# Editing a minibinder against a Streptococcus N-6 DNA methylase

The target is an N-6 DNA methylase from Streptococcus, possibly just one domain of it.

Target sequence: MSEATEKNYFVIKDIFNVVRPNKRSSKKYLSGDVPFVSSGIFNNGVDSYKMPKNEEDIDKGNCISVSPLTGSTFYQSKDFLGRGGGGSSIILLYNDSLTENSGLYIATVIRCLLEQKYEYHDMGNSTDIKEEEILLPSIKTQKGIEPNWKYMESYIDNKKTIVNYKIELLSEI

Starting minibinder: DDELDDLLNFFVLNQLFAKVAAKKLGIKDTKEINEAQAEFEREVYESYKKGGKKSLSIDEIIEIFVKVFKKIKEKNEKEKK

Co-folded model of the target and the binder:
């Protein structure tokens, strides 16, 4: 059932399971194939590729990684080694409804929020990410007002189509 | 909302850059692909900063995409014998 309000504010911890990775530092790992995700602002947050230690539980993909230090926010599709402990540690946001497309949408919303807050206040470490409110497309269900996951998925899918079309028109590529 | 849309255009184009570069330039090495993508990311970020942190339109981001692609293409042609 659709409702009149198109977007609503959601507190991050109310819509996501907020997880901290185990304590890890990338320099304690041998090179390998598993991405090590930290506080970097480029390369999907990946600073290196490492080999997990024997029988180590690594962080599950299909989540949003957020750096409280830099505000960098990415969708992580595959399993990875998340930085835990220290100033470069990240947090992970899990929801069973999350997909790559809705993850890209929400990660971008969070990045916009944090970039604005960090620039104006110069307070990278003072923001408690899980307590922040984000404005998302919403839908009224039997459970109340929830994020409109399908709307966000369709929005990103449509954008991928438009961008692919524009790229294919370029003669220089 | 225009700012959100422009950032979404960037992230989608960023995903596509690596694929296009790999396909069109025959780059198979994962490190080379990642470096090409990172160059695009840096160029978009620098343009955003130069514009006073005004969001970039899809066409502006595509112009940067083409600029970076051409730079990498020229580098690849010099390294081919």

All structures and binding effects here are computed rather than measured, so they may be mistaken.

## The start of helix 1

The first mutant, D5L, is predicted to impair binding. In the starting design, the binder's D5 hydrogen-bonds to the target's Y155 and forms a salt bridge with its K159. Leucine can do neither and only grazes both residues. The likely cost is the loss of those polar interactions, and the starting design remains the running best.

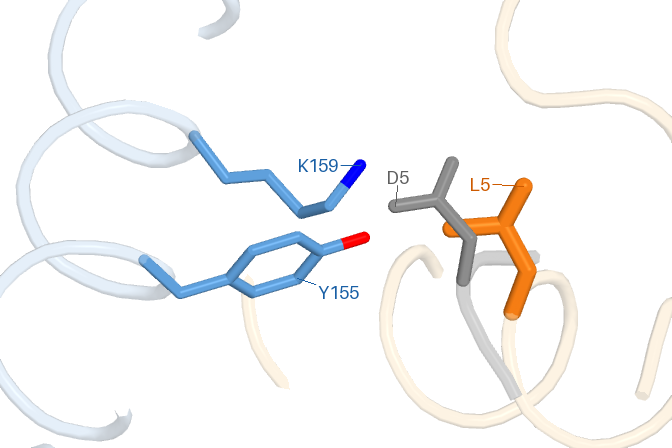
D5L is shown beside the target's Y155 and K159, with the old side chain in gray, the new one in orange and target residues in blue. These views use one predicted model apiece and draw its polar contacts as dashes; the text counts only contacts that most of the models share.

With L4H, predicted affinity decreases. The binder's L4 rests against T108 and V109 on a target helix. Histidine keeps V109 and reaches C112 but lets go of T108. The binder's D2 gains contacts with the target's Y105 and Y155, yet these do not compensate. A polar ring probably suits this patch less well than leucine does.

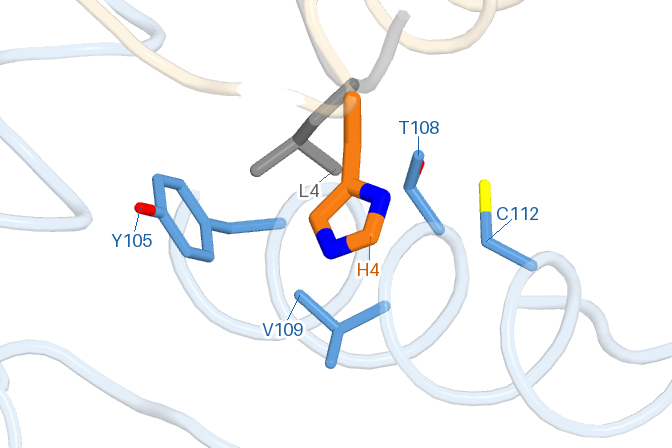
L4H is shown with the target's Y105, T108, V109 and C112.

A larger ring at the same position, L4Y, also has a negative predicted effect. Tyrosine lies against the target's Y105 and V109, again without the T108 contact. Both rings give up that contact, which suggests that leucine's compact, branched shape matters here. L4 stays.

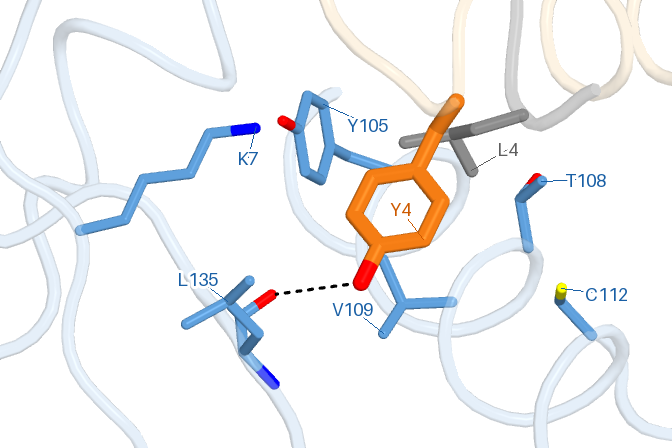
L4Y is shown among target residues including Y105, T108, V109 and C112.

For L8W, predicted binding is sharply reduced. The binder's L8 nestles among the target's Y105, T108, Y155, I156 and K159. Tryptophan hydrogen-bonds to Y155 but loses I156 and K159, and the whole binder settles into a different position. The binder's L4 comes away from T108 and V109, and its D5 loses the hydrogen bond to Y155. The bulky ring seems hard to accommodate without disturbing its neighbors, so the edit is dropped.

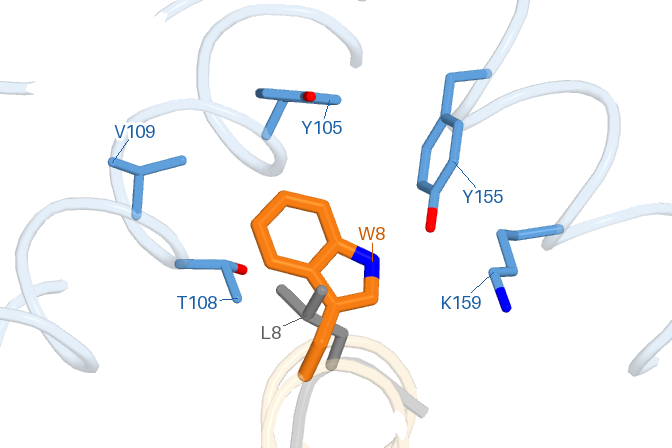
L8W is shown with the target's Y105, T108, V109, Y155 and K159, with the old binder laid onto the new pose.

## The target's C-terminal tail and the area around Y49

K24F is predicted to impair binding. Farther along helix 1, the binder's K24 lies against the target's terminal I173 and hydrogen-bonds to its backbone. Phenylalanine has no donor for that bond and touches S171 instead, while the binder's F65 also loses I173. A weaker hold on the tail is a plausible explanation, and the starting design is still the running best.

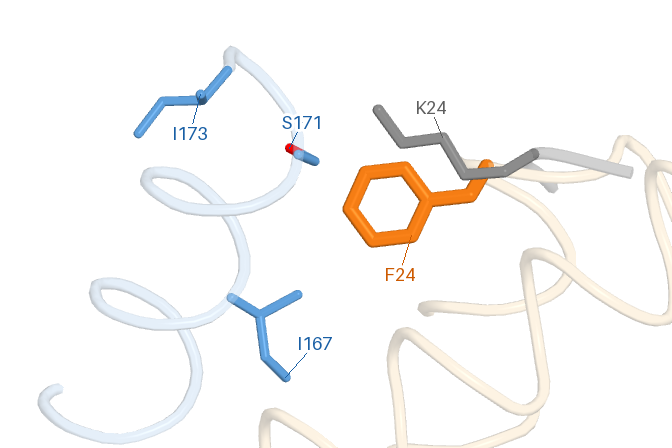
K24F is shown near the target's I167, S171 and I173.

Predicted affinity increases with N34R, on helix 2. The binder's N34 hardly reaches the target's N43 and Y49, whereas arginine extends far enough to lie against Y49 and hydrogen-bond to it. A long side chain with a flat, polar tip is a good chemical partner for tyrosine, which probably accounts for the gain. This mutant becomes the running best, and R34 is carried forward.

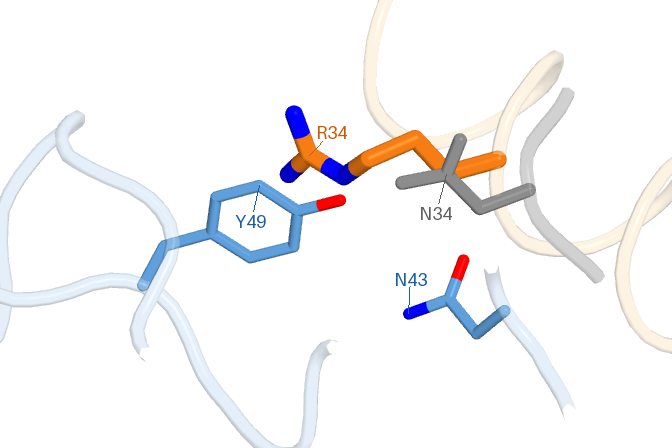
N34R is shown with the target's N43 and Y49.

## Helices 1 and 2 and their neighbors on the target

E3Y leaves predicted binding essentially unchanged. The binder's E3 only brushes the target's Q116, while tyrosine touches C112 and hydrogen-bonds to E115. The contacts do not explain why these additions bring no clear benefit, and the edit is not kept.

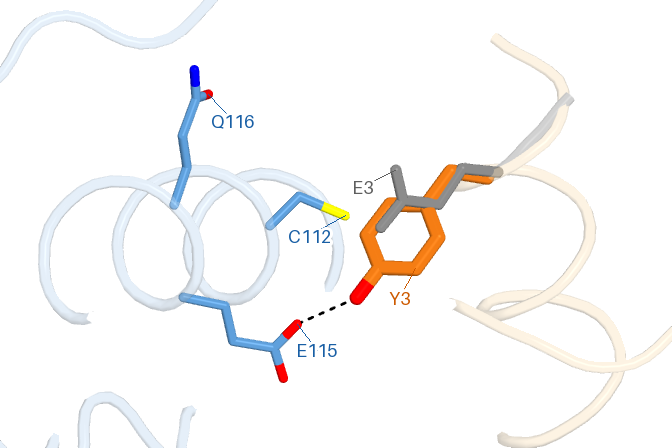
E3Y is shown with the target's C112, E115 and Q116.

The predicted effect of Y45E is negative. In the running best, Y45 on the binder's helix 2 covers I41 and F42 in a target loop. Glutamate retains only F42, and elsewhere the salt bridge from the binder's K23 to the target's E168 disappears. A charged carboxylate is probably a poor substitute for a broad ring against these hydrophobic side chains, so Y45 stays.

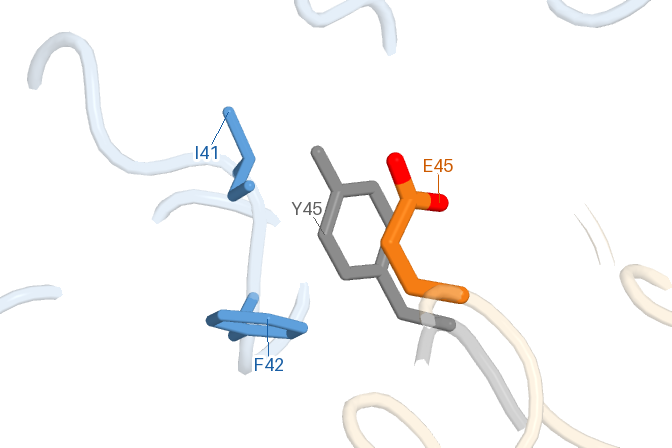
Y45E is shown against the target's I41 and F42.

Back on helix 1, L8F reduces predicted binding. Phenylalanine keeps leucine's contacts with the target's Y105, T108, Y155 and I156 but loses K159. Farther up the helix, the binder's Q15, V20 and K23 lose their links to the target's K160, I167 and E168, respectively. As with tryptophan, a rigid ring here seems to disturb how the rest of the helix sits.

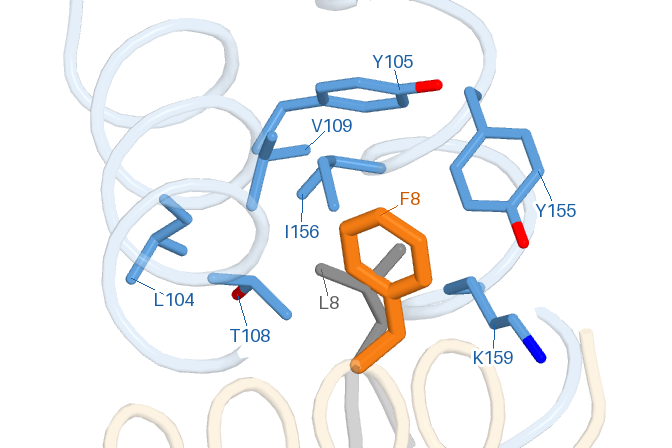
L8F is shown among target residues including Y105, T108, Y155, I156 and K159.

V20I makes little difference to predicted affinity. Valine and isoleucine at this binder position both lean on the target's I167, and the extra carbon finds no new partner. Either branched hydrophobic residue appears adequate, and the running best keeps V20.

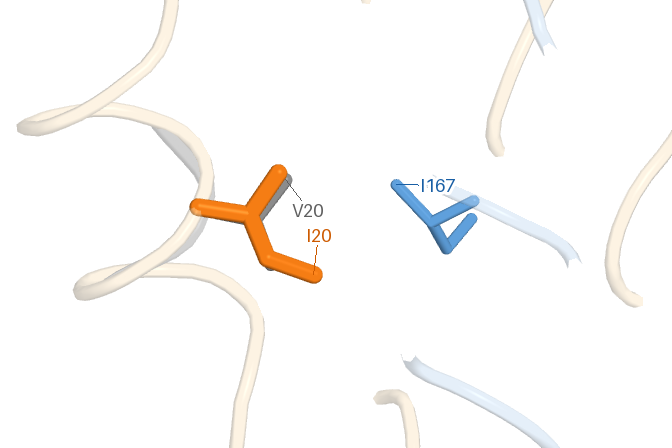
V20I is shown beside the target's I167.

F11E is predicted to improve binding. The binder's F11 lies across the target's L104, T108 and R111, and glutamate trades that packing for a salt bridge with R111. Nearby, the binder's D1 pairs with the target's K7, and its L4 and L7 pick up Y105 and T108, respectively, although its K24 loses a salt bridge with E168. Complementing the charge of R111 appears to be worth more than covering it with a ring. This mutant, carrying R34 and E11, is the new running best.

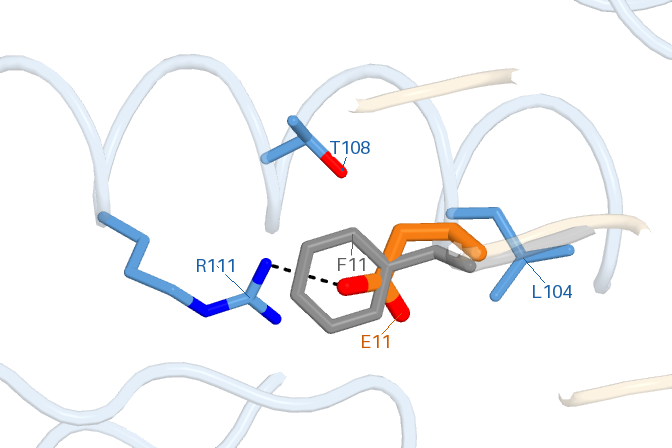
F11E is shown with the target's L104, T108 and R111.

With R42K, predicted binding is about the same. Arginine and lysine at this position on the binder's helix 2 both rest against the target's F42. The contact evidently does not need arginine's particular tip, but lysine offers no advantage, so R42 is retained.

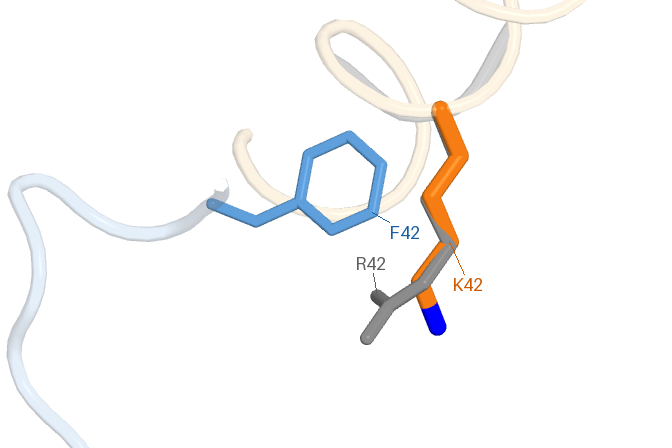
The binder's R42K edit is shown beside the target's F42.

## Around the target's R111, Y155 and F42

The predicted effect of L7Q is positive. In the running best, the binder's L7 touches the target's T108 and C112. Glutamine gives up T108, keeps C112 and adds a hydrogen bond to R111, the residue that the binder's E11 pairs with one helical turn away. A second polar partner for this arginine is the likely benefit, even though the binder's D59 loses its salt bridge with the target's K166. Q7 joins E11 and R34 in the running best.

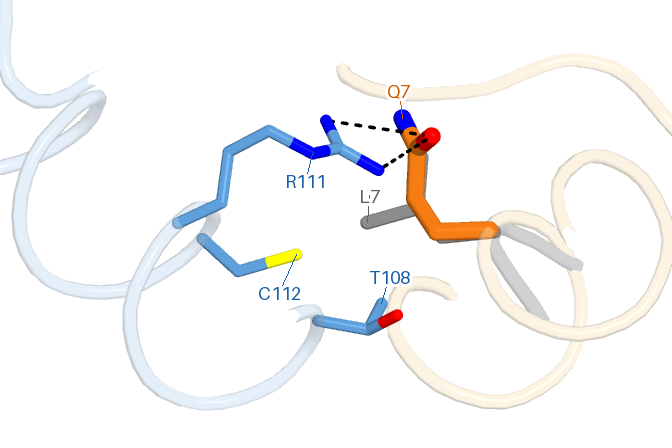
L7Q is shown with the target's T108, R111 and C112.

Predicted affinity holds steady with D5E. The longer glutamate makes the same hydrogen bond to the target's Y155 and the same salt bridge with K159 as aspartate. Taken with D5L, this suggests that the carboxylate matters more than the exact length of the side chain. D5 stays in place.

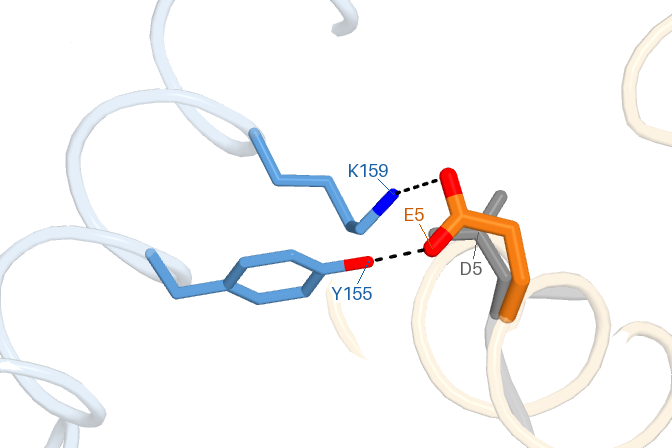
D5E is shown with the target's Y155 and K159.

Q15A has a roughly neutral predicted effect. The binder's Q15 hydrogen-bonds to the target's E100 and K160 and lies against E100 and L104, while alanine only just reaches L104. Those hydrogen bonds may be worth little because water can satisfy the same groups. Alternatively, new contacts from the binder's E11 to T108 and from its V12 to I156 may offset the loss. The running best keeps Q15.

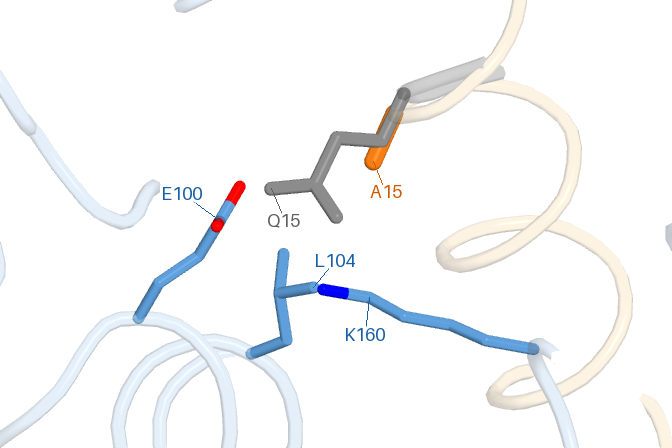
Q15A is shown with the target's E100, L104 and K160.

For R42F, predicted binding is unchanged. The binder's new phenylalanine sits against the target's own F42, just as arginine does. Since arginine, lysine and phenylalanine perform alike, this position seems to supply some contact surface without needing a particular charge. The edit is not carried forward.

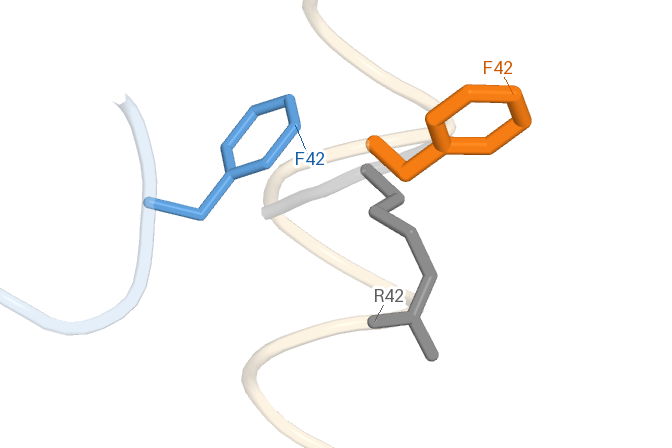
The binder's R42F edit is shown beside the target's F42.

L8M causes no clear change in predicted affinity. Methionine keeps leucine's contacts with the target's Y105, T108, Y155 and K159. It loses I156, which the binder's V12 now touches. A flexible hydrophobic chain of similar size can probably adapt to this site in a way that the rings cannot. L8 remains in the running best.

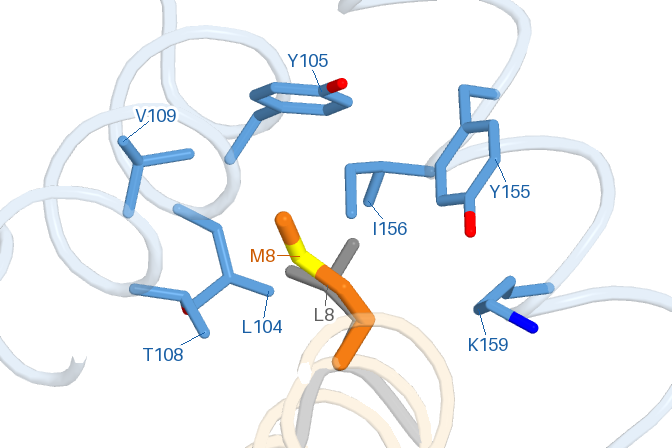
L8M is shown among target residues including Y105, T108, Y155, I156 and K159.

L8W, now made in the design carrying Q7, E11 and R34, is again predicted to impair binding, though less severely than before. This time tryptophan retains all of leucine's partners and adds a hydrogen bond to the backbone of the target's Y105. The contacts alone do not explain the loss. Crowding or strain is a reasonable guess, since every aromatic replacement here fares worse than leucine. The edit is discarded.

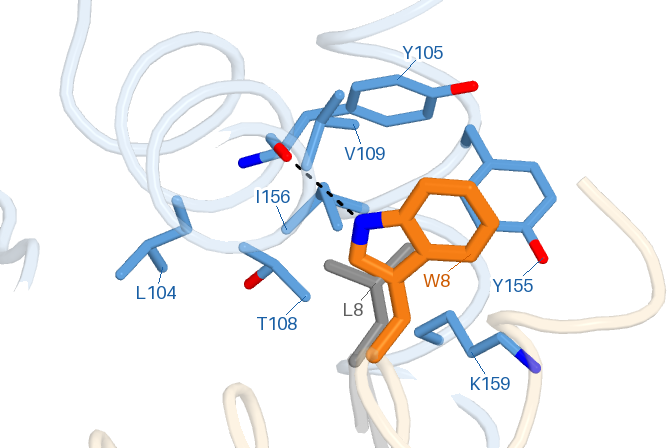
L8W in the updated design is shown among target residues including Y105, T108, Y155, I156 and K159.

## What this target wants from a binder

The best design overall combines L7Q, F11E and N34R. Its predicted binding is greatly improved over the start, and its interface is modelled with confidence.

Final sequence: DDELDDQLNFEVLNQLFAKVAAKKLGIKDTKEIREAQAEFEREVYESYKKGGKKSLSIDEIIEIFVKVFKKIKEKNEKEKK

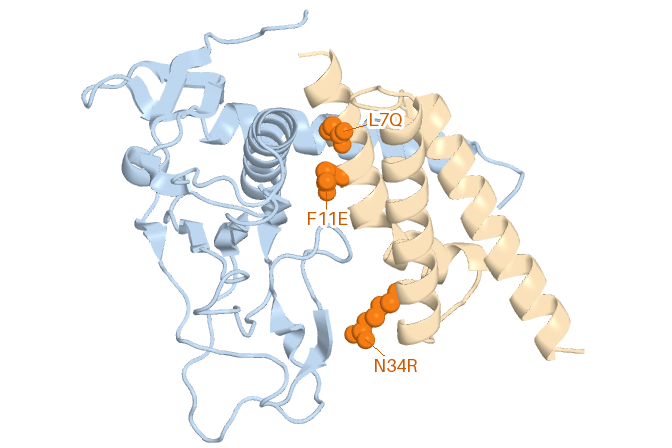
The whole final complex is shown with the target in pale blue, the binder in pale orange and the side chains that differ from the start as orange spheres.

The predictions favor aliphatic side chains where binder helix 1 meets the target's Y105, T108, V109 and I156. That means leucine at binder position 4, and leucine or methionine at position 8. Beside this patch they favor matched polar groups: aspartate or glutamate at position 5 for the target's Y155 and K159, and glutamine at 7 with glutamate at 11 for its R111.

On helix 2, the predictions favor arginine at position 34 to reach the target's Y49, and tyrosine at 45 to cover its I41 and F42. Near the target's tail they prefer lysine to phenylalanine at binder position 24, where the lysine pairs with E168 in the final model. The binder's V12 and L13, along with I58, I62, F65, V66, F69 and K70 on helix 3, also line the target's last helix and tail, but no mutant tests them. Binder positions 3, 15, 20 and 42 tolerate the replacements tried.

The changes to avoid, on these predictions, are rings at binder positions 4 and 8, loss of the carboxylate at 5, phenylalanine at 24 and glutamate at 45. Extra contacts alone are no guarantee of higher predicted affinity, which seems to depend on each side chain matching both the space and the chemistry it faces.